Researcher: The target is an alkaline shock protein from unclassified Candidatus Arthromitus: MNNSIGIVKISDDVITVIAGIAASEVKGVYPLFNSNSGIDSFNKKNIAKGIKVNLSDNKTSIDISVAVEYGIKIPSVIRELQENVKTQVEMFTGVKMQEINVFVQKVISKSE

The starting design is a 75-residue minibinder: QKFIFASKEGGRQYIYMEPTEEQRKRRQKMKKQQKEAKKELEKAKKDGDADKYRKLKLRLLMFEFLLENFKIEPN

Backbone model:
């Protein structure tokens, strides 16, 4: 029974949740699940909004759609977001993502 | 990090990896972090710190998904 050790199985749902939360940690970035939703709407389906994970033997990537706060330096904030997502996915799962693609869907003001 | 293969099943994607000592240590660290986050959540609730409470709820959701889906399965 050489399979007594088993195998680690990681779903795209796990990576999606990590990516969504990592994106939410970057100042000035608003993941789409966080726009007008209250805290009671926290669930995997909402966190996955605007996130697509692509897994294959030779390509691993995440596409993340976000809103950003008016007045931030978008290129530097997006770079910070990409690094945080990549780092946290690798830290928690061991999976190294090759591409983190970020799509800015809208710019918002806190008074909105 | 080495993975064995990727597959699709029922519209979902999976990565299969060898269970290493590093992977086991990640799981144990996650359990500890989940325990600490539960304590911090209760403190944030008592303190009325809504922003901290929200962030900790997200973290706990993340740990729940990780621990449920980061397990060693038989072949």
């Amino acid at each position: 029974m050489n399979n007594s050790i088993g195998i680690v199985k990681i779903s795209d749902d796990v990576i999606t949740v990590i990516a969504g939360i990592a994106a939410s940690e970057v100042k000035g970035v608003y993941p789409l699940f966080n726009s007008n939703s209250g805290i009671d709407s926290f669930n995997k389906k909402n966190i996955a909004k605007g996130i697509k994970v692509n897994l294959s033997d030779n390509k691993t990537s995440i596409d993340i759609s976000v809103a950003v706060e008016y007045g931030i330096k978008i290129p530097s904030v997006i770079r910070e977001l990409q690094e945080n997502v990549k780092t946290q996915v690798e830290m928690f799962t061991g999976v190294k993502m090759q591409e983190i693609n970020v799509f800015v869907q809208k710019v918002i003001s806190k008074s909105e | 990090q080495k993975f064995i293969f990727a597959s699709k099943e029922g519209g979902r994607q999976y990565i299969y990896m060898e269970p290493t000592e590093e992977q086991r240590k990640r799981r144990q660290k996650m359990k500890k972090q989940q325990k600490e986050a539960k304590k911090e959540l209760e403190k944030a609730k008592k303190d009325g710190d809504a922003d901290k409470y929200r962030k900790l709820k997200l973290r706990l959701l993340m740990f729940e998904f990780l621990l449920e889906n980061f397990k060693i399965e038989p072949n």

How does it sit on the target?

Modeller: All structures and binding effects here are computed, not measured, and may be mistaken. The binder's second strand pairs with the target's backbone, joining binder Q13, I15 and M17 to target D12, I10 and V8. Its second helix lays L58, L61, M62, F65 and L66 across a largely hydrophobic surface that includes target V17, I18, I21, F42, I47 and F92. Its first helix reaches target M91, F92 and T93.

Researcher: The first step is A6F+Q13E+K71F+E73Y. Binder A6 contacts target S56 and D57, and Q13 hydrogen-bonds to target D12, V53 and L55. Binder K71 makes little contact, and E73 pairs with the backbone of target I7. What happens?

Modeller: The variant underperforms the start in silico. Binder F71 and Y73 gain contacts with target K9, but F6 loses the bond to target D57, and E13 loses those to target V53 and L55. Placing its negative charge beside target D12 may also hurt, though the four mutations cannot be separated.

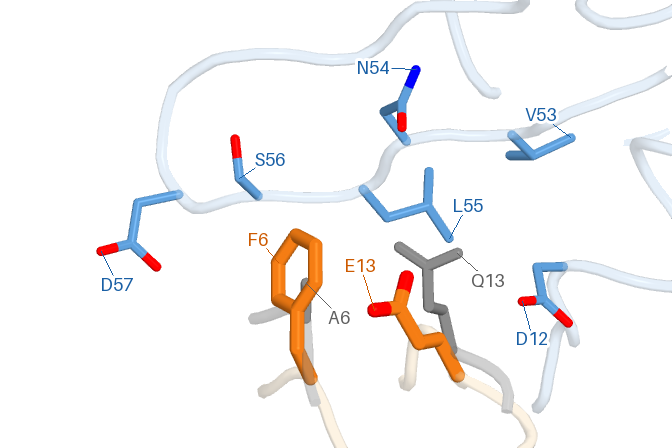
Q13E and A6F are shown near target D12, V53, L55, S56 and D57, with old side chains gray, new ones orange and target residues blue. These views use one predicted model apiece and draw its polar contacts as dashes; some don't hold up in repeat predictions, and the text doesn't count them.

Researcher: What about R26P+R59Y? Binder R26 bonds to the backbone of target M91 and rests against F92 and T93, while binder R59 forms a salt bridge with target E25.

Modeller: This is expected to reduce affinity greatly. No reliable binding arrangement emerges, so the new contacts are unknown. Proline may disrupt the first helix, and tyrosine cannot keep the salt bridge; either could be responsible.

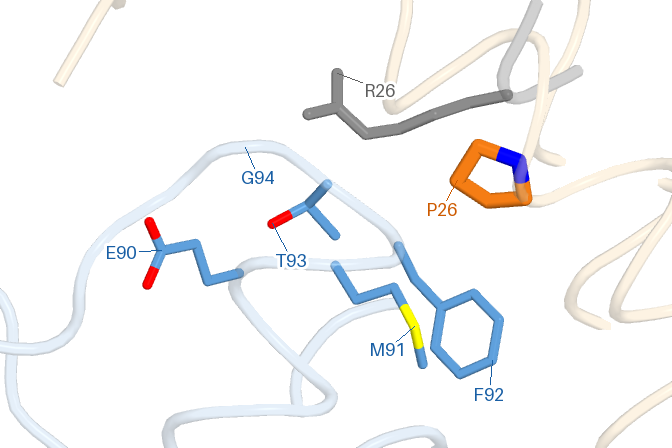
R26P is shown with target M91, F92 and T93.

Researcher: And R12H+K71I? Binder R12 forms a salt bridge with target D13 but lies near the positive target K44. Binder K71 only grazes target I7, V8 and K9.

Modeller: Predicted affinity is about the same. Binder H12 makes only faint contact and I71 has no lasting partner. Losing an attraction and a repulsion together may roughly cancel.

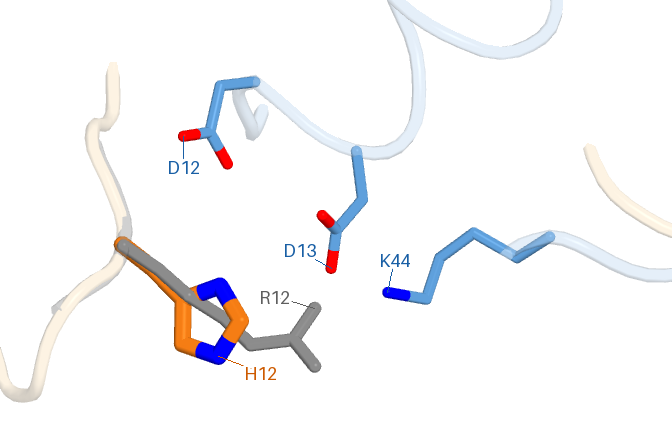
R12H appears beside target D12, D13 and K44.

Researcher: In E18Y+N75T, binder E18 starts out brushing target V8, and N75 has no stable contact. How does that fare?

Modeller: It performs on a par with the start in silico. Both new residues touch target I7, and T75 also meets target G6. Binder I4 and M62 each lose a contact, possibly offsetting the gains.

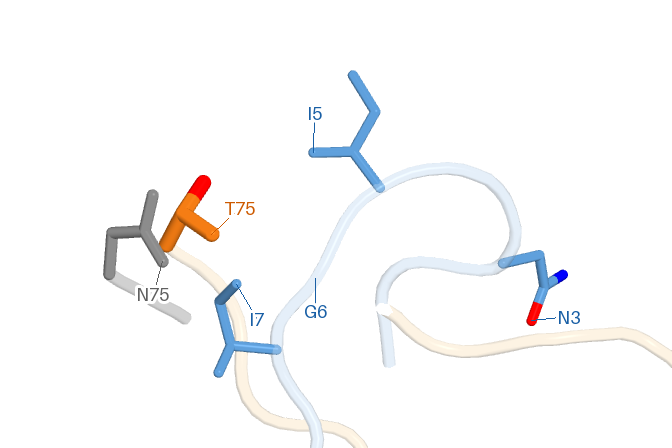
N75T is shown with target I5, G6 and I7.

Researcher: Binder I15 pairs with target I10 and nestles against target L55 and V95. What does I15W do?

Modeller: It is expected to reduce affinity. Tryptophan keeps the pairing and target L55 but loses V95, while binder A6 loses target S56 and D57. The large ring probably displaces its neighbours.

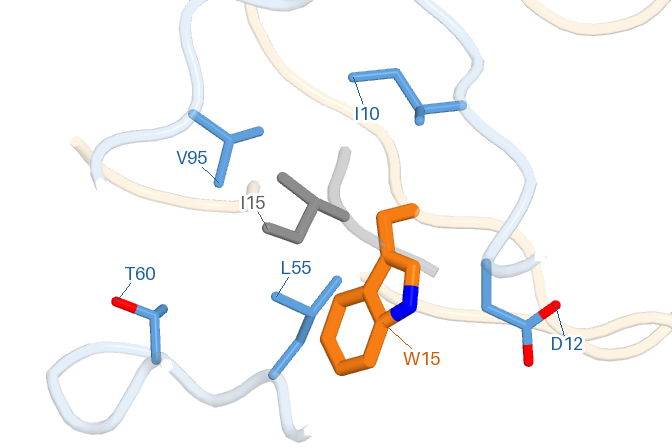
I15W is shown among target I10, L55 and V95.

Researcher: Binder L61, in the second helix, lies against target N43 and I47. What about L61F?

Modeller: It outperforms the start by a wide margin in silico and becomes the best design so far. Phenylalanine keeps both contacts and adds target F42, while binder R54 picks up target N36. The broader ring likely fills this hydrophobic space more fully and benefits from an aromatic neighbour.

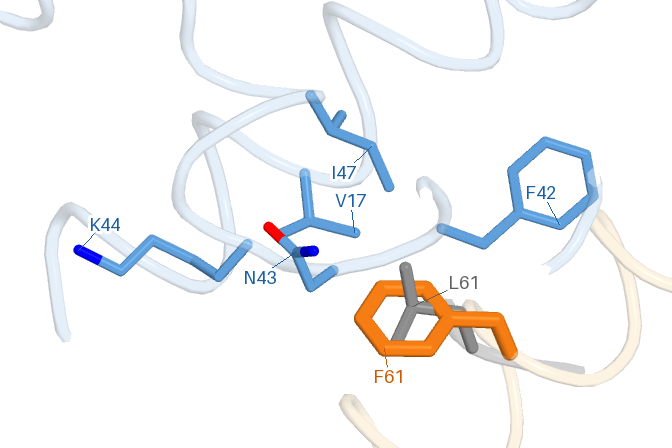
L61F is shown with target V17, F42, N43 and I47.

Researcher: With L61F carried forward, what does R24Y do? Binder R24 has no consistent target contact.

Modeller: Expected affinity hardly moves, so the mutation is not kept. Tyrosine finds no steady partner either, which probably explains the indifference.

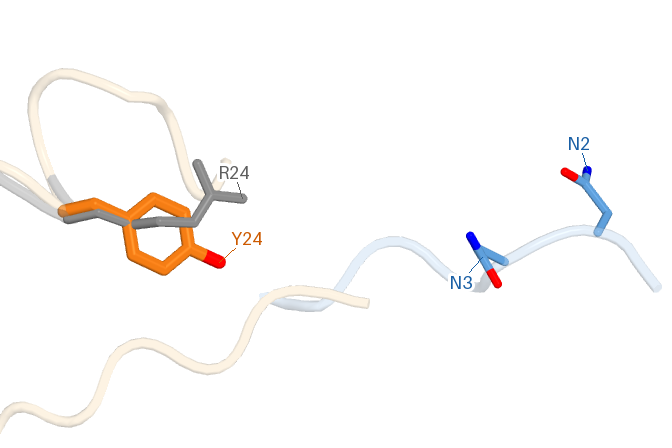
R24Y is drawn with target N2 and N3.

Researcher: How about F5V+M17F? Binder F5 skims target D57, and M17 pairs with target V8 and touches target I10.

Modeller: The pair underperforms the best design so far in silico. Binder V5 reaches target L55 and S56, and F17 adds packing against target V8. However, binder A6 loses target S56 and D57, and I4 loses target I7. A disturbed first strand may be the cost, but neither mutation is isolated.

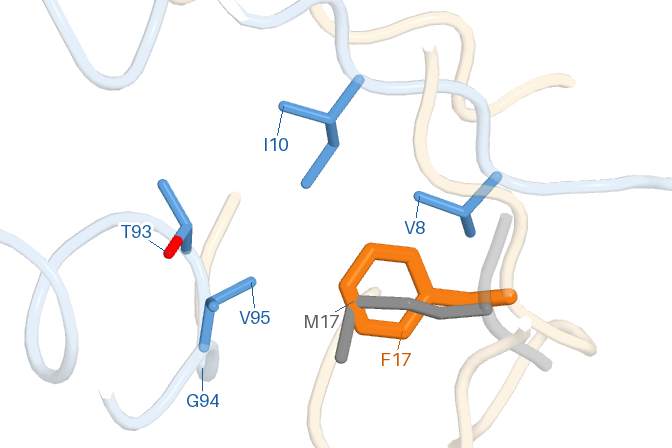
M17F is shown near target V8, I10 and V95.

Researcher: What of I15L+P19A? Binder I15 sits against target L55 and V95, and P19 against target G6 and I7.

Modeller: Together they are expected to enhance affinity, and both join L61F in the best design so far. Leucine preserves the isoleucine's contacts, A19 adds backbone hydrogen bonds with target I5 and G6, and binder R24 now meets target I5. Alanine has the backbone NH that proline lacks, so longer strand pairing is a plausible reason, although leucine may contribute.

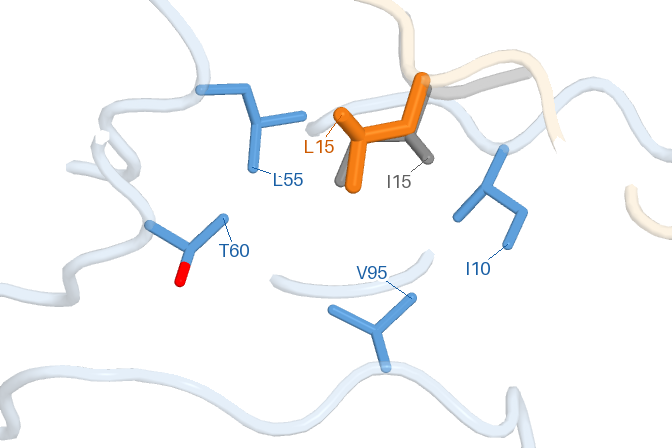
I15L appears among target I10, L55 and V95.

Researcher: On that design, binder R12 still bridges to target D13, near target K44. What does R12Q change?

Modeller: Very little in predicted affinity, so arginine stays. Glutamine hydrogen-bonds to target D13 without a charge to repel target K44, apparently an even trade.

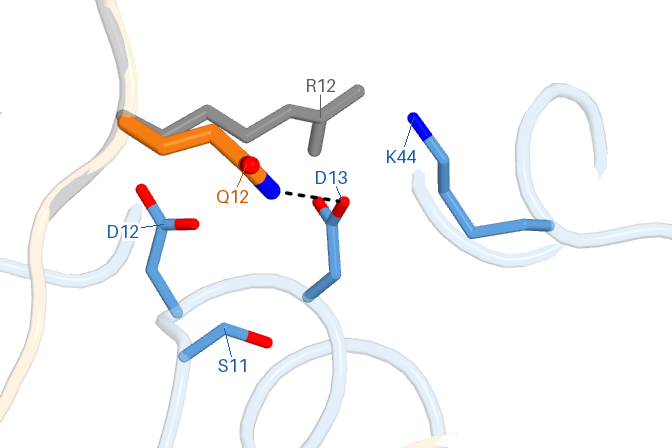
R12Q is shown with target D12, D13 and K44.

Researcher: Binder N75 now hydrogen-bonds to target S4. What about N75Q?

Modeller: The result is level in silico. Glutamine exchanges that bond for contact with target I7, and the two may be worth about the same.

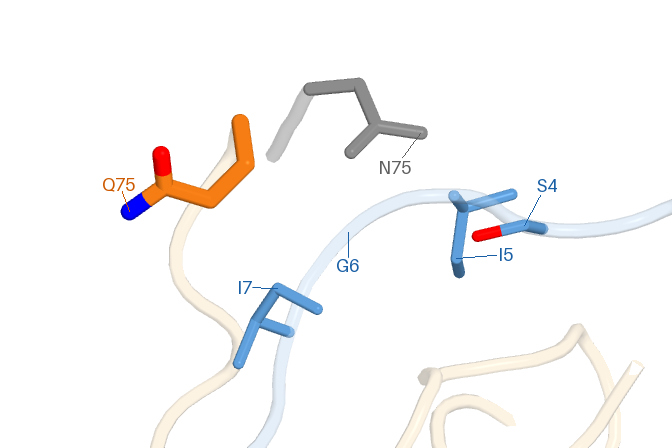
N75Q is shown alongside target S4, I5, G6 and I7.

Researcher: Binder A19 pairs with target I5 and G6 and touches target I7. How does A19R do?

Modeller: It underperforms in silico. Arginine lies against target I5, G6 and V8 but loses the backbone bond to I5, and binder R24 also loses that residue. The long side chain seems to unsettle the end of the strand pairing.

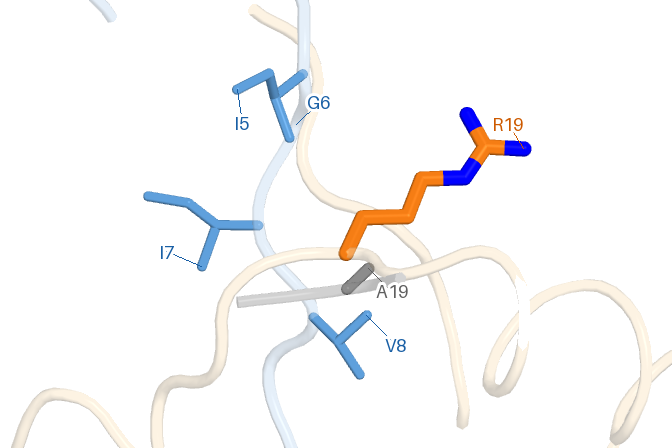
A19R is drawn with target I5, G6, I7 and V8.

Researcher: And F3N+N75Y? Binder F3 has no persistent contact in this design, and N75 has its bond to target S4.

Modeller: No clear affinity change is expected. Binder N3 stays unengaged, while Y75 keeps the bond and spreads over target S4 through I7. Extra contact between chain ends may count for little because they tend to be mobile.

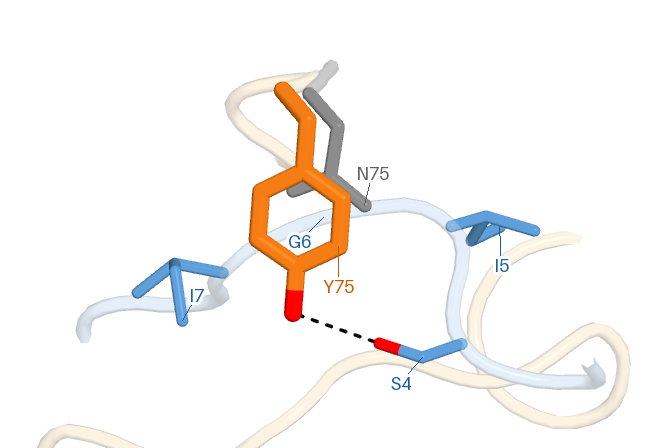
N75Y appears with target S4, I5, G6 and I7.

Researcher: Binder L58 touches target I21, F33, F42 and I47. What follows from L58V?

Modeller: Affinity is expected to fall. Valine keeps target I21 and F42 but misses F33 and I47, and binder M62 loses target V17 and I18. It is probably too short for this hydrophobic pocket, and its branching near the backbone suits a helix less well.

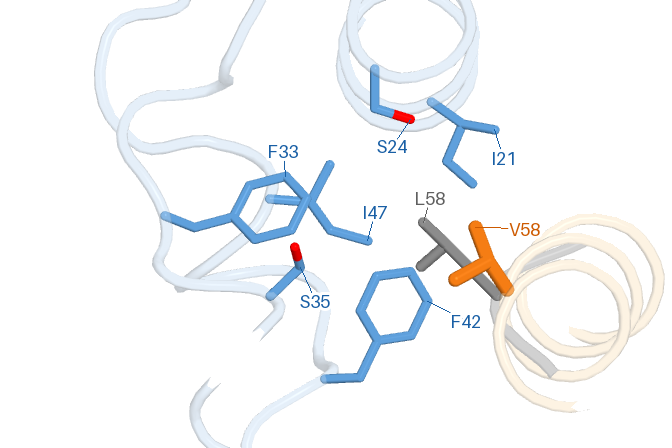
L58V is shown among target I21, F33, F42 and I47.

Researcher: What about Y53R+I72M? Binder Y53 rests on target I39, and I72 on target I5.

Modeller: That combination underperforms in silico. Binder R53 has no stable partner, M72 shifts to target V8, and R24 loses target I5. Uncovering the hydrophobic target I39 or I5 could explain it, but the effects are not separable.

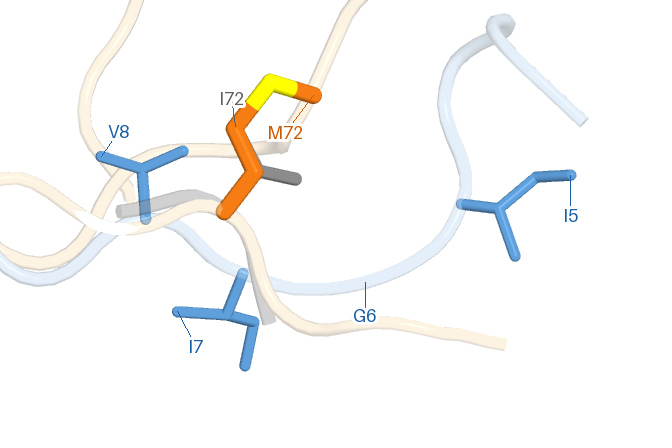
I72M is shown near target I5, I7 and V8.

Researcher: Binder E9 forms a salt bridge with target K9. How does E9L fare?

Modeller: It roughly matches the best design so far in silico. Leucine makes no lasting contact, suggesting that the bridge, which comes and goes between designs, contributes little.

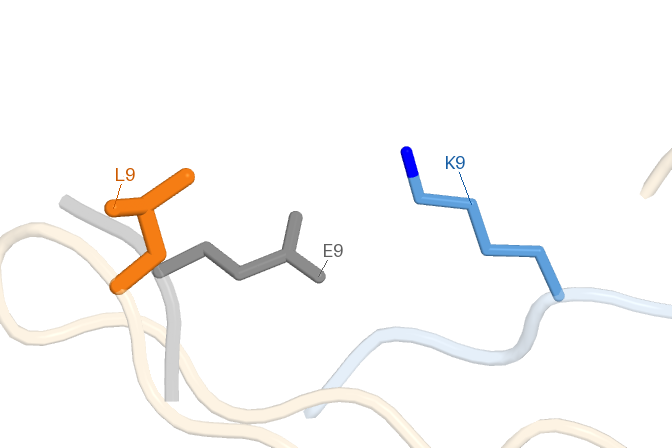
E9L is drawn with target K9.

Researcher: What if binder N75, bonded to target S4, takes the mutation N75H?

Modeller: Predicted affinity holds steady, and asparagine stays. Histidine hydrogen-bonds to target S4 and G6 and touches I5. Again, more contact at the binder's tail brings no evident benefit.

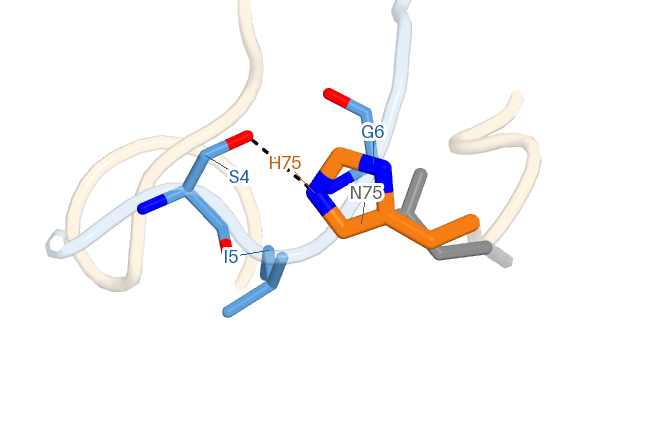
N75H is shown beside target S4, I5 and G6.

Researcher: Binder Y14 lies over target K9 and S11. What does Y14I do?

Modeller: It is essentially neutral in silico and is not carried forward. Isoleucine covers the same residues, so the aromatic ring appears dispensable.

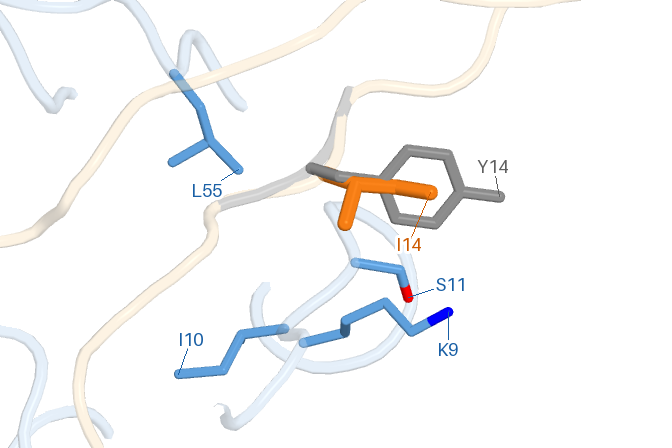
Y14I appears with target K9, I10 and S11.

Researcher: How about M17F+D51E+L66I+F70M? Binder M17 pairs with target V8 and touches target I10, and D51 has no steady partner. Binder L66 contacts target V14, I18 and F92, and F70 contacts target V8, I10 and T93.

Modeller: This step outperforms the best design so far in silico, and all four mutations are kept. Binder F17 adds packing on target V8, M70 retains the old contacts, I66 gives up target V14, and E51 stays unengaged. Binder F61 also reaches target V17. Since M17F underperforms when paired with F5V, its context may matter. A flexible M70 might make room for the ring over target V8 and I10, but no single mutation can take the credit.

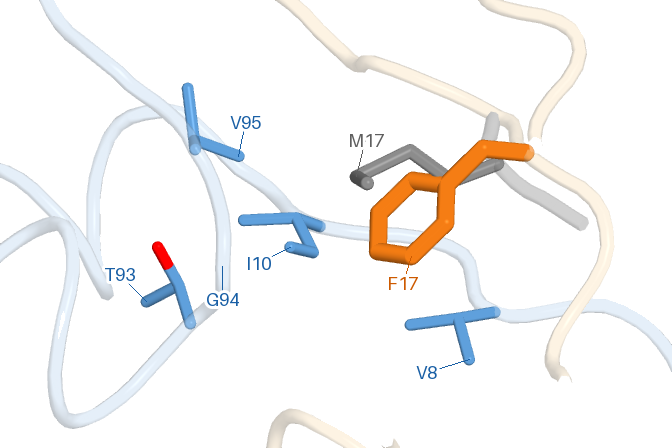
M17F is shown with target V8, I10 and T93.

Researcher: Which design is best overall?

Modeller: The one carrying I15L+M17F+P19A+D51E+L61F+L66I+F70M, which far outperforms the start in silico and has a confidently predicted interface: QKFIFASKEGGRQYLYFEATEEQRKRRQKMKKQQKEAKKELEKAKKDGDAEKYRKLKLRLFMFEFILENMKIEPN

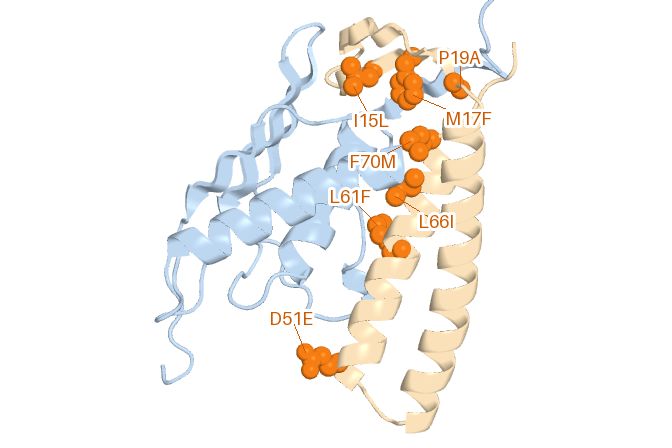
The whole final complex has the target in pale blue and the binder in pale orange, with side chains that differ from the start as orange spheres.

Researcher: What does this target want from a binder?

Modeller: The predictions favor a paired strand and a well-filled hydrophobic helix face. Along the binder's strand, they favor neutral, hydrogen-bonding Q13 beside target D12, a medium aliphatic residue at 15, and a small residue with a backbone NH at 19. Binder F17 with M70 suits target V8 and I10, though that evidence comes from combined mutations.

On the helix, the clearest gain is aromatic binder F61 against target F42 and I47. Binder position 58 needs leucine's reach, and hydrophobic 62, 65 and 66 cover target V17, I18, I21 and F92. Binder R26, Y53, R59 and I72 look worth keeping, although each is changed only alongside another residue. Binder positions 9, 12, 14 and 75 tolerate the substitutions seen, without predicted gain.

The predictions argue against tryptophan at binder 15, arginine at 19 and a shorter side chain at 58 and, less certainly, against a negative charge beside target D12 or proline within the binder's first helix.